Substitutions in a minibinder against a Spirochaetales DUF2442 protein

A tyrosine at the end of a strand was the landmark of this site on the DUF2442 domain-containing protein from Spirochaetales. A 73-residue minibinder met it with two helices. All structures and binding changes here were predicted computationally, and none was measured.

Target sequence, possibly one domain of the protein: MNFSKENAKAKSVWFDDYNMWISLIDGRQLSVPKSYFPSFENASQSDLQNYELSGNGIGIHWDSLDEDLYVPNLLMQDTSVSDEKKRA

Starting binder: SIVLSYEFYQRLFKVSRKILETARREVGGRDPAALAEATARHDRLLEKMGRQDVRAIAETFIDFVRYVAEQLQ

That tyrosine, target Tyr70, followed an acidic stretch containing Asp63, Asp66 and Asp68. The binder's first helix ran along this stretch and the neighboring strands, while its second reached target Ser54, Ile58 and Tyr70. Each mutant of the binder was compared with the baseline, the best design up to that point, and its substitutions were carried forward only where stated.

1. Valine in place of Ser5, in the binder's opening loop, was computed to be neutral. Serine had only grazed target Asn73 and Met76, and valine just brushed Met76, so there was probably little to gain or lose.

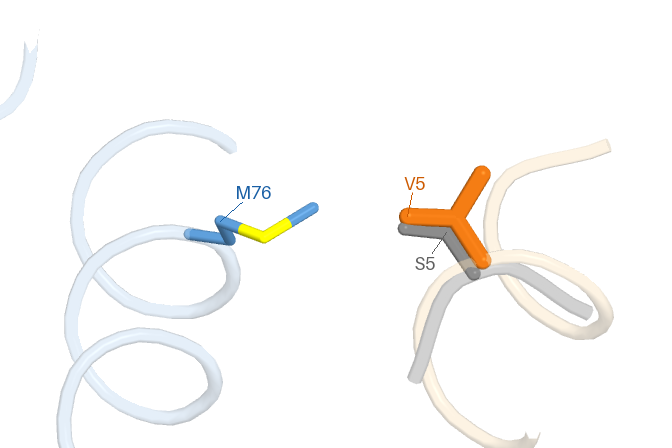
Valine in place of Ser5 near target Met76, with the old side chain gray, the new one orange and the target blue. Dashes in these pictures mark polar contacts in a single prediction; the text goes by what most predictions agree on, which may be fewer bonds.

2. Methionine in place of Arg17, in the first helix, was computed to be strongly favorable, and this mutant became the baseline. Arginine had rested against target His61 and formed salt bridges with Asp63 and Asp68. Methionine gave those up and lay against His61 and Asp68. A flexible, uncharged chain may have covered this surface without the cost of stripping water from a charge.

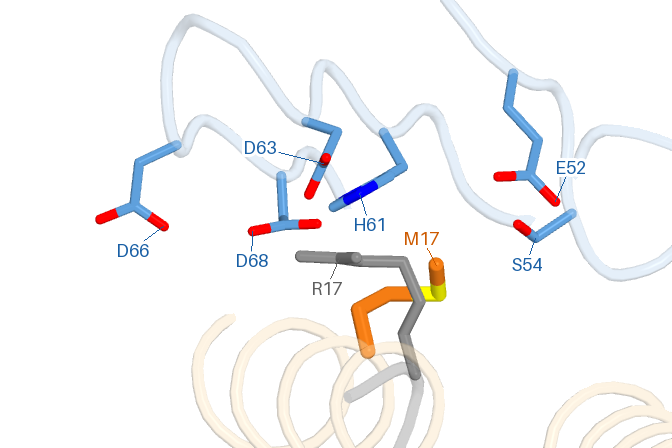
Methionine in place of Arg17, with target His61, Asp63, Asp68 and their neighbors.

3. With glutamate in place of Arg24, farther along that helix, the computed effect was strongly unfavorable. In the baseline, arginine formed a salt bridge with target Glu52, whereas glutamate found no lasting partner. Losing that pairing and bringing an acid toward another acid probably both hurt.

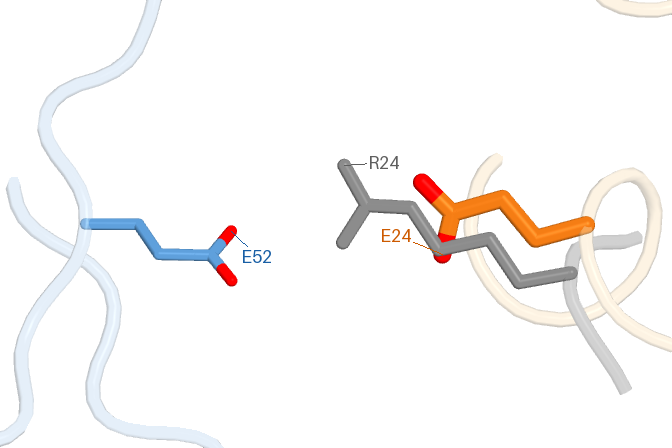
Glutamate in place of Arg24, with target Glu52.

4. Lysine in place of Phe13, in the first helix, was computed to be highly unfavorable. The ring had nestled among target Ser54, Gly59, Ile60, Asp68 and Leu69. The mutant could not be placed reliably, leaving its contacts unknown, but a charged amine was presumably a poor replacement for a broad nonpolar ring there.

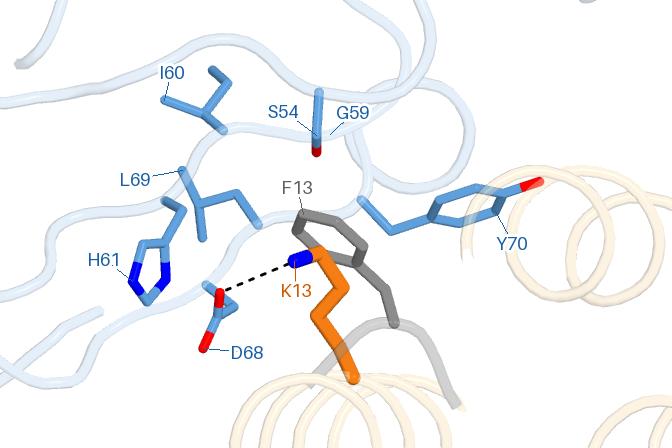
Lysine in place of Phe13, with target residues including Ser54, Gly59, Ile60 and Leu69.

5. Tyrosine in place of Lys14, the next residue, was computed to be very unfavorable. Lysine had made salt bridges with target Asp66 and Asp68 and a hydrogen bond to the Asp66 backbone. Tyrosine still touched both and hydrogen-bonded to Asp66, which suggested that the missing ingredient was positive charge.

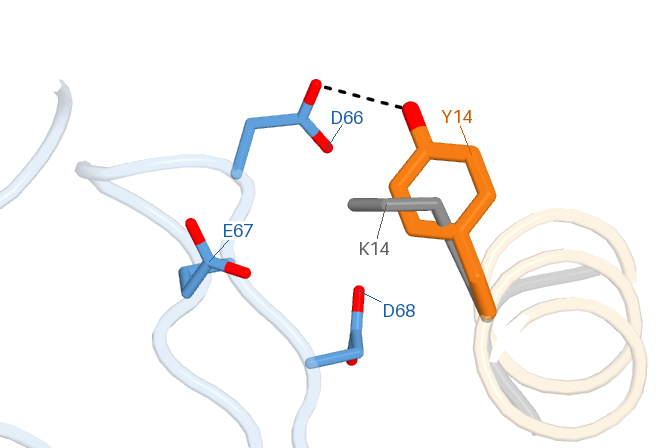
Tyrosine in place of Lys14, beside target Asp66, Glu67 and Asp68.

6. Arginine in place of Lys18 and histidine in place of Arg24, both in the first helix, were together computed to be unfavorable. Arg18 preserved the salt bridge to target Asp66, but His24 lost the one to Glu52. That loss seemed the likelier cause, although neither substitution was tested alone.

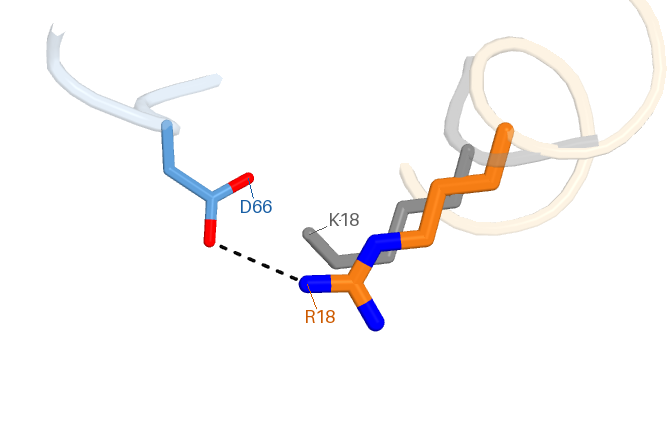
Arginine in place of Lys18, with target Asp66.

7. Tyrosine in place of Gln10, in the first helix, made little computed difference. Glutamine had hydrogen-bonded to the backbone of target Asp68 and Tyr70 and leaned on Leu69 and Tyr70. Tyrosine merely skimmed Glu67, Asp68, Tyr70 and Asn73. The contacts did not explain why this was tolerated.

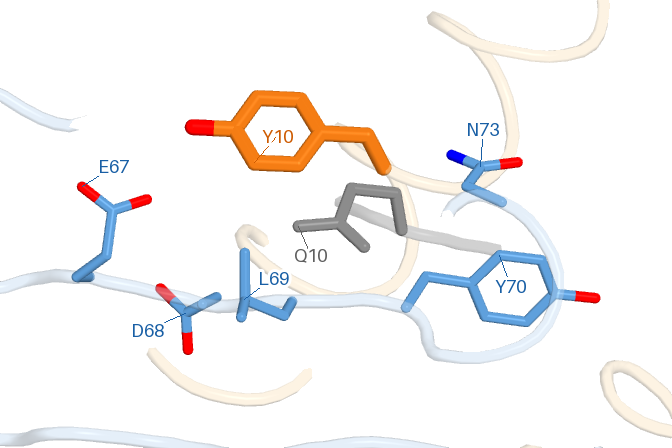
Tyrosine in place of Gln10, with target Glu67 through Tyr70 and Asn73.

8. Valine in place of Gln52, in the loop after the second helix, was computed to be strongly unfavorable. Glutamine had lain against target Lys5 and hydrogen-bonded to Tyr70. Valine held no steady contact, probably because it lacked both the reach and the polar tip.

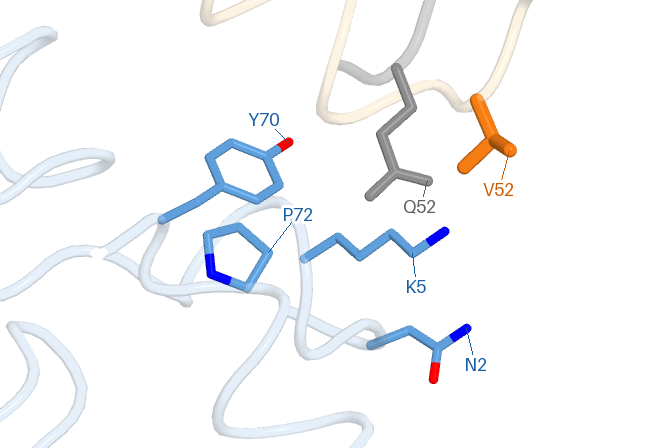
Valine in place of Gln52, with target Asn2, Lys5, Tyr70 and Pro72.

9. For tyrosine in place of Met17, the computed change was large and unfavorable. The ring stayed against target His61 and added a hydrogen bond to Glu52, but lost methionine's contact with Asp68. Since arginine had also fared much worse than methionine, the position appeared to prefer a pliable, nonpolar chain.

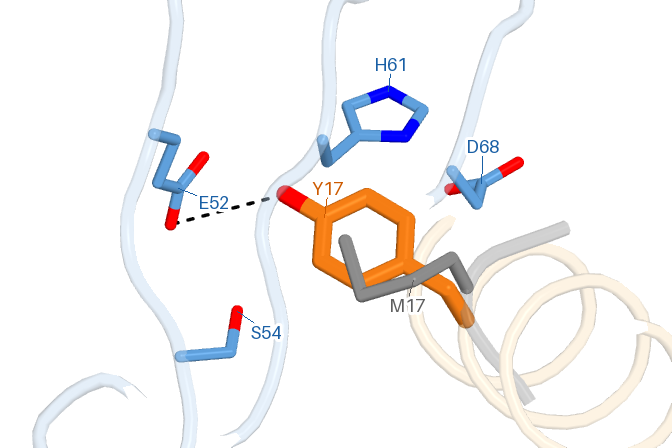
Tyrosine in place of Met17, with target Glu52, Ser54, His61 and Asp68.

10. Arginine in place of Lys14, combined with asparagine in place of Lys18, was computed to be neutral. Arg14 reproduced lysine's interactions with target Asp66 and Asp68, while Asn18 let go of Asp66. The charge at binder position 18 thus looked dispensable, at least with arginine at 14.

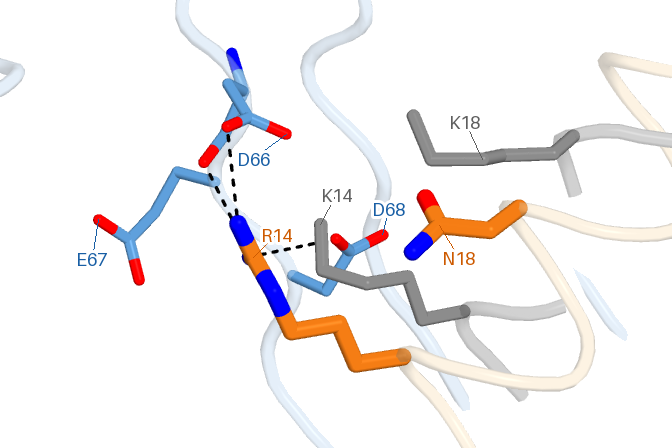
Arginine in place of Lys14 and asparagine in place of Lys18, with target Asp66, Glu67 and Asp68.

11. Asparagine in place of Lys14 was computed to be highly unfavorable. It touched and hydrogen-bonded to target Asp68, but the salt bridges and the bond to the Asp66 backbone were gone. As with tyrosine, a neutral hydrogen-bond donor apparently could not stand in for a cation.

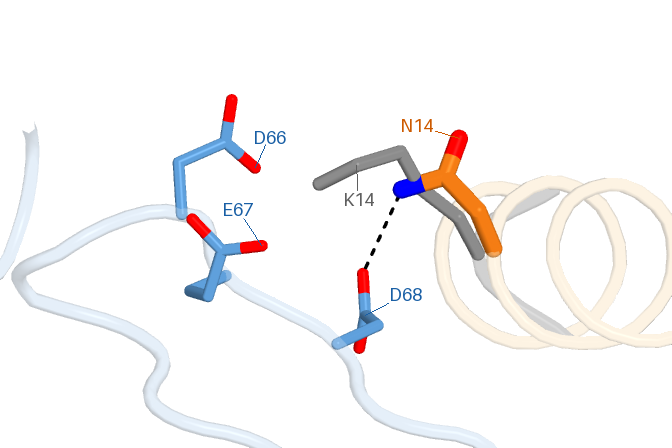
Asparagine in place of Lys14, with target Asp66, Glu67 and Asp68.

12. Methionine in place of Glu21, in the first helix, and tyrosine in place of Gly50, in the second, were jointly computed to be strongly favorable, and both entered the baseline. Glu21 had hydrogen-bonded to target His61 but sat near the like charge of Asp63; methionine lay against His61 without that repulsion. Gly50 had only grazed target Lys5 and Ile58. Tyrosine hydrogen-bonded to the target backbone from Lys5 to Asn7, fitted against residues including Ala8, Lys9, Ile58 and Pro72, and made a main-chain hydrogen bond to Tyr70. Either substitution could have contributed.

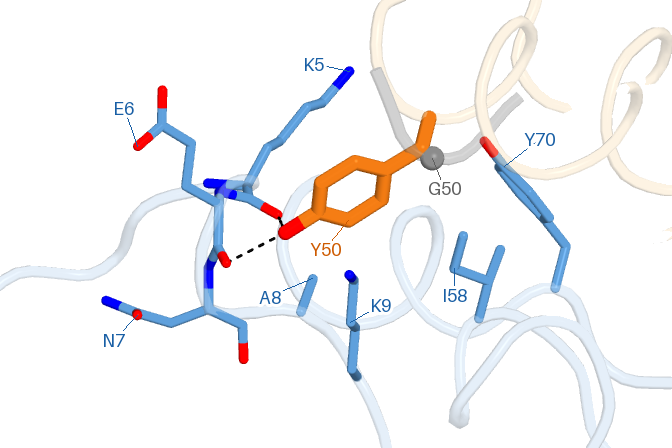
Tyrosine in place of Gly50, with target Lys5 through Lys9, Ile58 and Tyr70.

13. Alanine in place of Tyr50 was computed to be neutral, so tyrosine stayed. All the ring's contacts vanished, leaving only the main-chain hydrogen bond to target Tyr70. The preceding gain therefore probably owed little to the ring. It may have come from Met21, from replacing a flexible glycine in a helix, or from both.

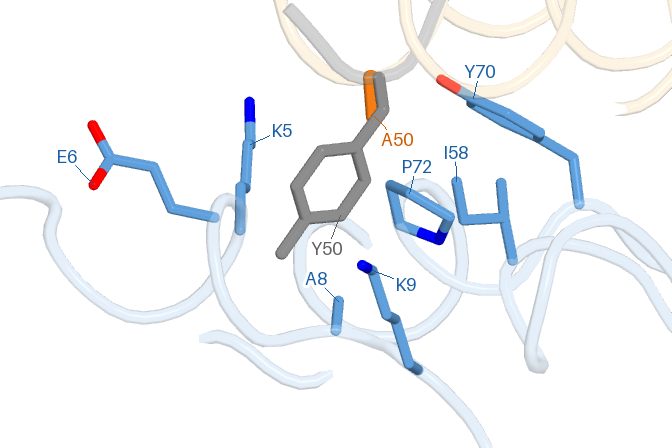
Alanine in place of Tyr50, with target residues including Lys5, Ile58, Tyr70 and Pro72.

14. Histidine in place of Val3 left computed binding essentially unchanged. Neither side chain engaged the target steadily from this position in the opening loop.

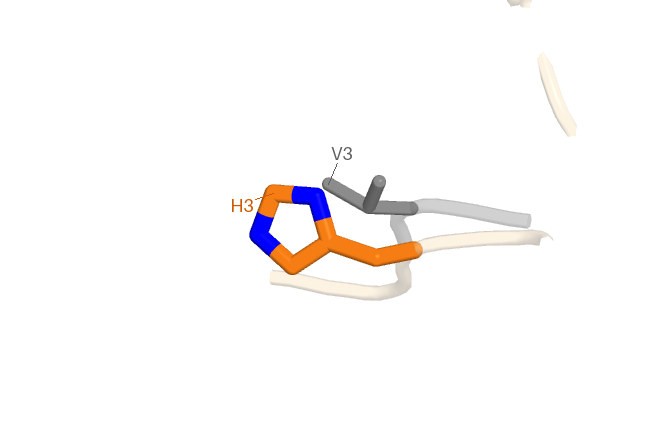
Histidine in place of Val3, with no target residue near enough to draw.

15. Proline in place of Asp43 and tryptophan in place of Glu47, both in the second helix, were computed to be very unfavorable as a pair. Asp43 had hydrogen-bonded to the backbone of target Gly55, and Glu47 had lightly touched Lys9 and Ile58. No dependable bound arrangement emerged. Proline may have disrupted the helix, or tryptophan crowded the interface, but their effects could not be separated.

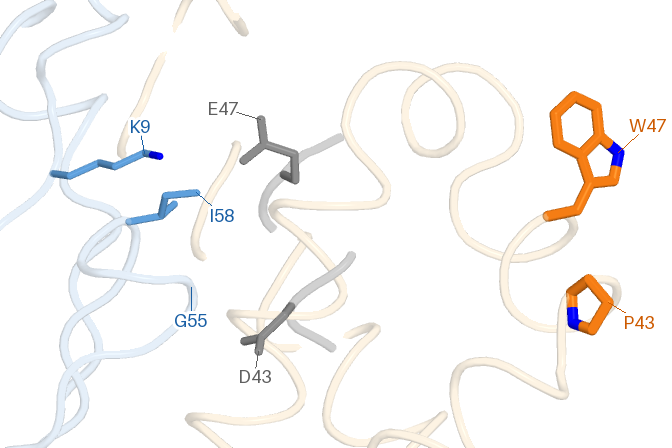
Proline in place of Asp43 and tryptophan in place of Glu47, overlaid on the earlier design's pose, with target Lys9, Gly55 and Ile58.

16. Proline in place of Tyr6, at the start of the first helix, was computed to be favorable and joined the baseline. It kept the main-chain hydrogen bond to target Asn73 and the contact with Met76, losing only tyrosine's packing against Asn73. The contacts offered no reason for the gain, though proline often suits a helix's first turn and may have steadied this one.

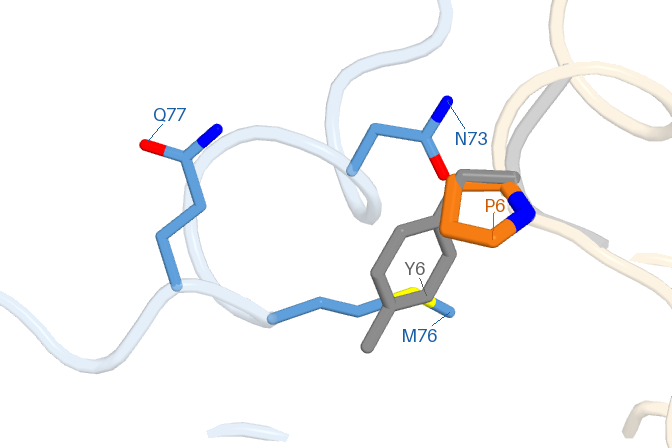
Proline in place of Tyr6, with target Asn73, Met76 and Gln77.

17. Lysine in place of Arg24, in the first helix, with arginine in place of Met49, in the second, was computed to be strongly unfavorable. Lys24 retained the salt bridge to target Glu52, but Arg49 lost methionine's packing and main-chain hydrogen bond with Tyr70. Binder Phe13 also lost touch with target Ser54 and Ile60. This pointed toward position 49, though neither substitution was isolated.

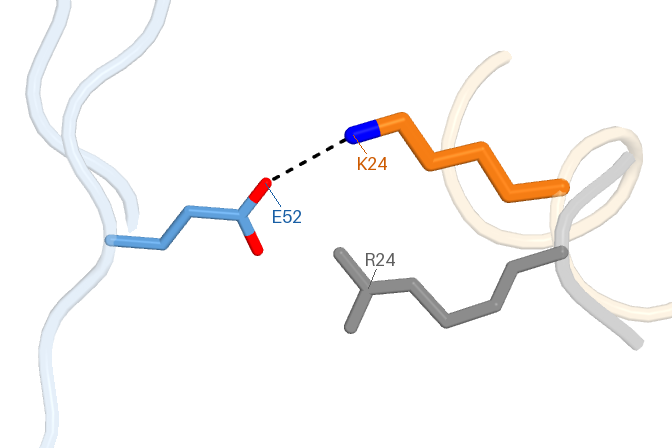
Lysine in place of Arg24 near target Glu52, with the old binder overlaid on the new pose.

The best design overall was mutant 16, computed to be far more favorable than the start. It carried proline in place of Tyr6, methionine in place of both Arg17 and Glu21, and tyrosine in place of Gly50.

Final binder: SIVLSPEFYQRLFKVSMKILMTARREVGGRDPAALAEATARHDRLLEKMYRQDVRAIAETFIDFVRYVAEQLQ

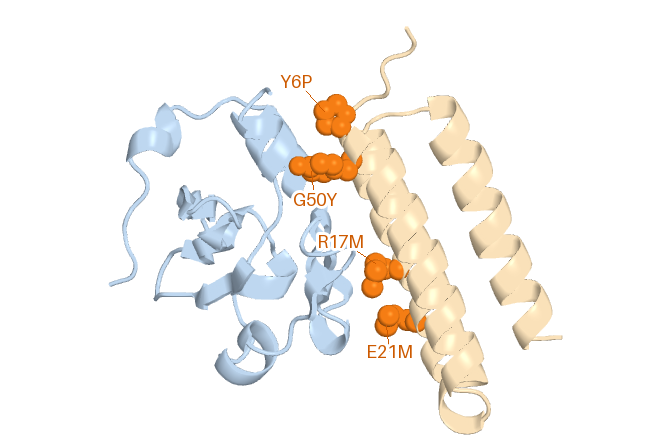
The final complex, with the target pale blue, the binder pale orange and side chains that differ from the start as orange spheres.

Along the binder's first helix, the predictions favored phenylalanine at 13 against the target's strands, a positive charge at 14 facing target Asp66 and Asp68, and arginine at 24 facing target Glu52. Between those charges, over target His61, they favored flexible, nonpolar methionine at 17 and probably at 21. Proline suited the helix start at 6. Around target Tyr70, they supported keeping binder Gln52, although its contacts did not persist in the final complex, and, less certainly, Met49. Either tyrosine or alanine served at 50, and binder positions 3, 5, 10 and probably 18 tolerated the changes tried.

The predictions argued against lysine at 13, a neutral residue at 14, arginine or tyrosine at 17, an acid at 24 and valine at 52. On the evidence of paired substitutions only, they also cast doubt on histidine at 24, arginine at 49, and proline at 43 with tryptophan at 47.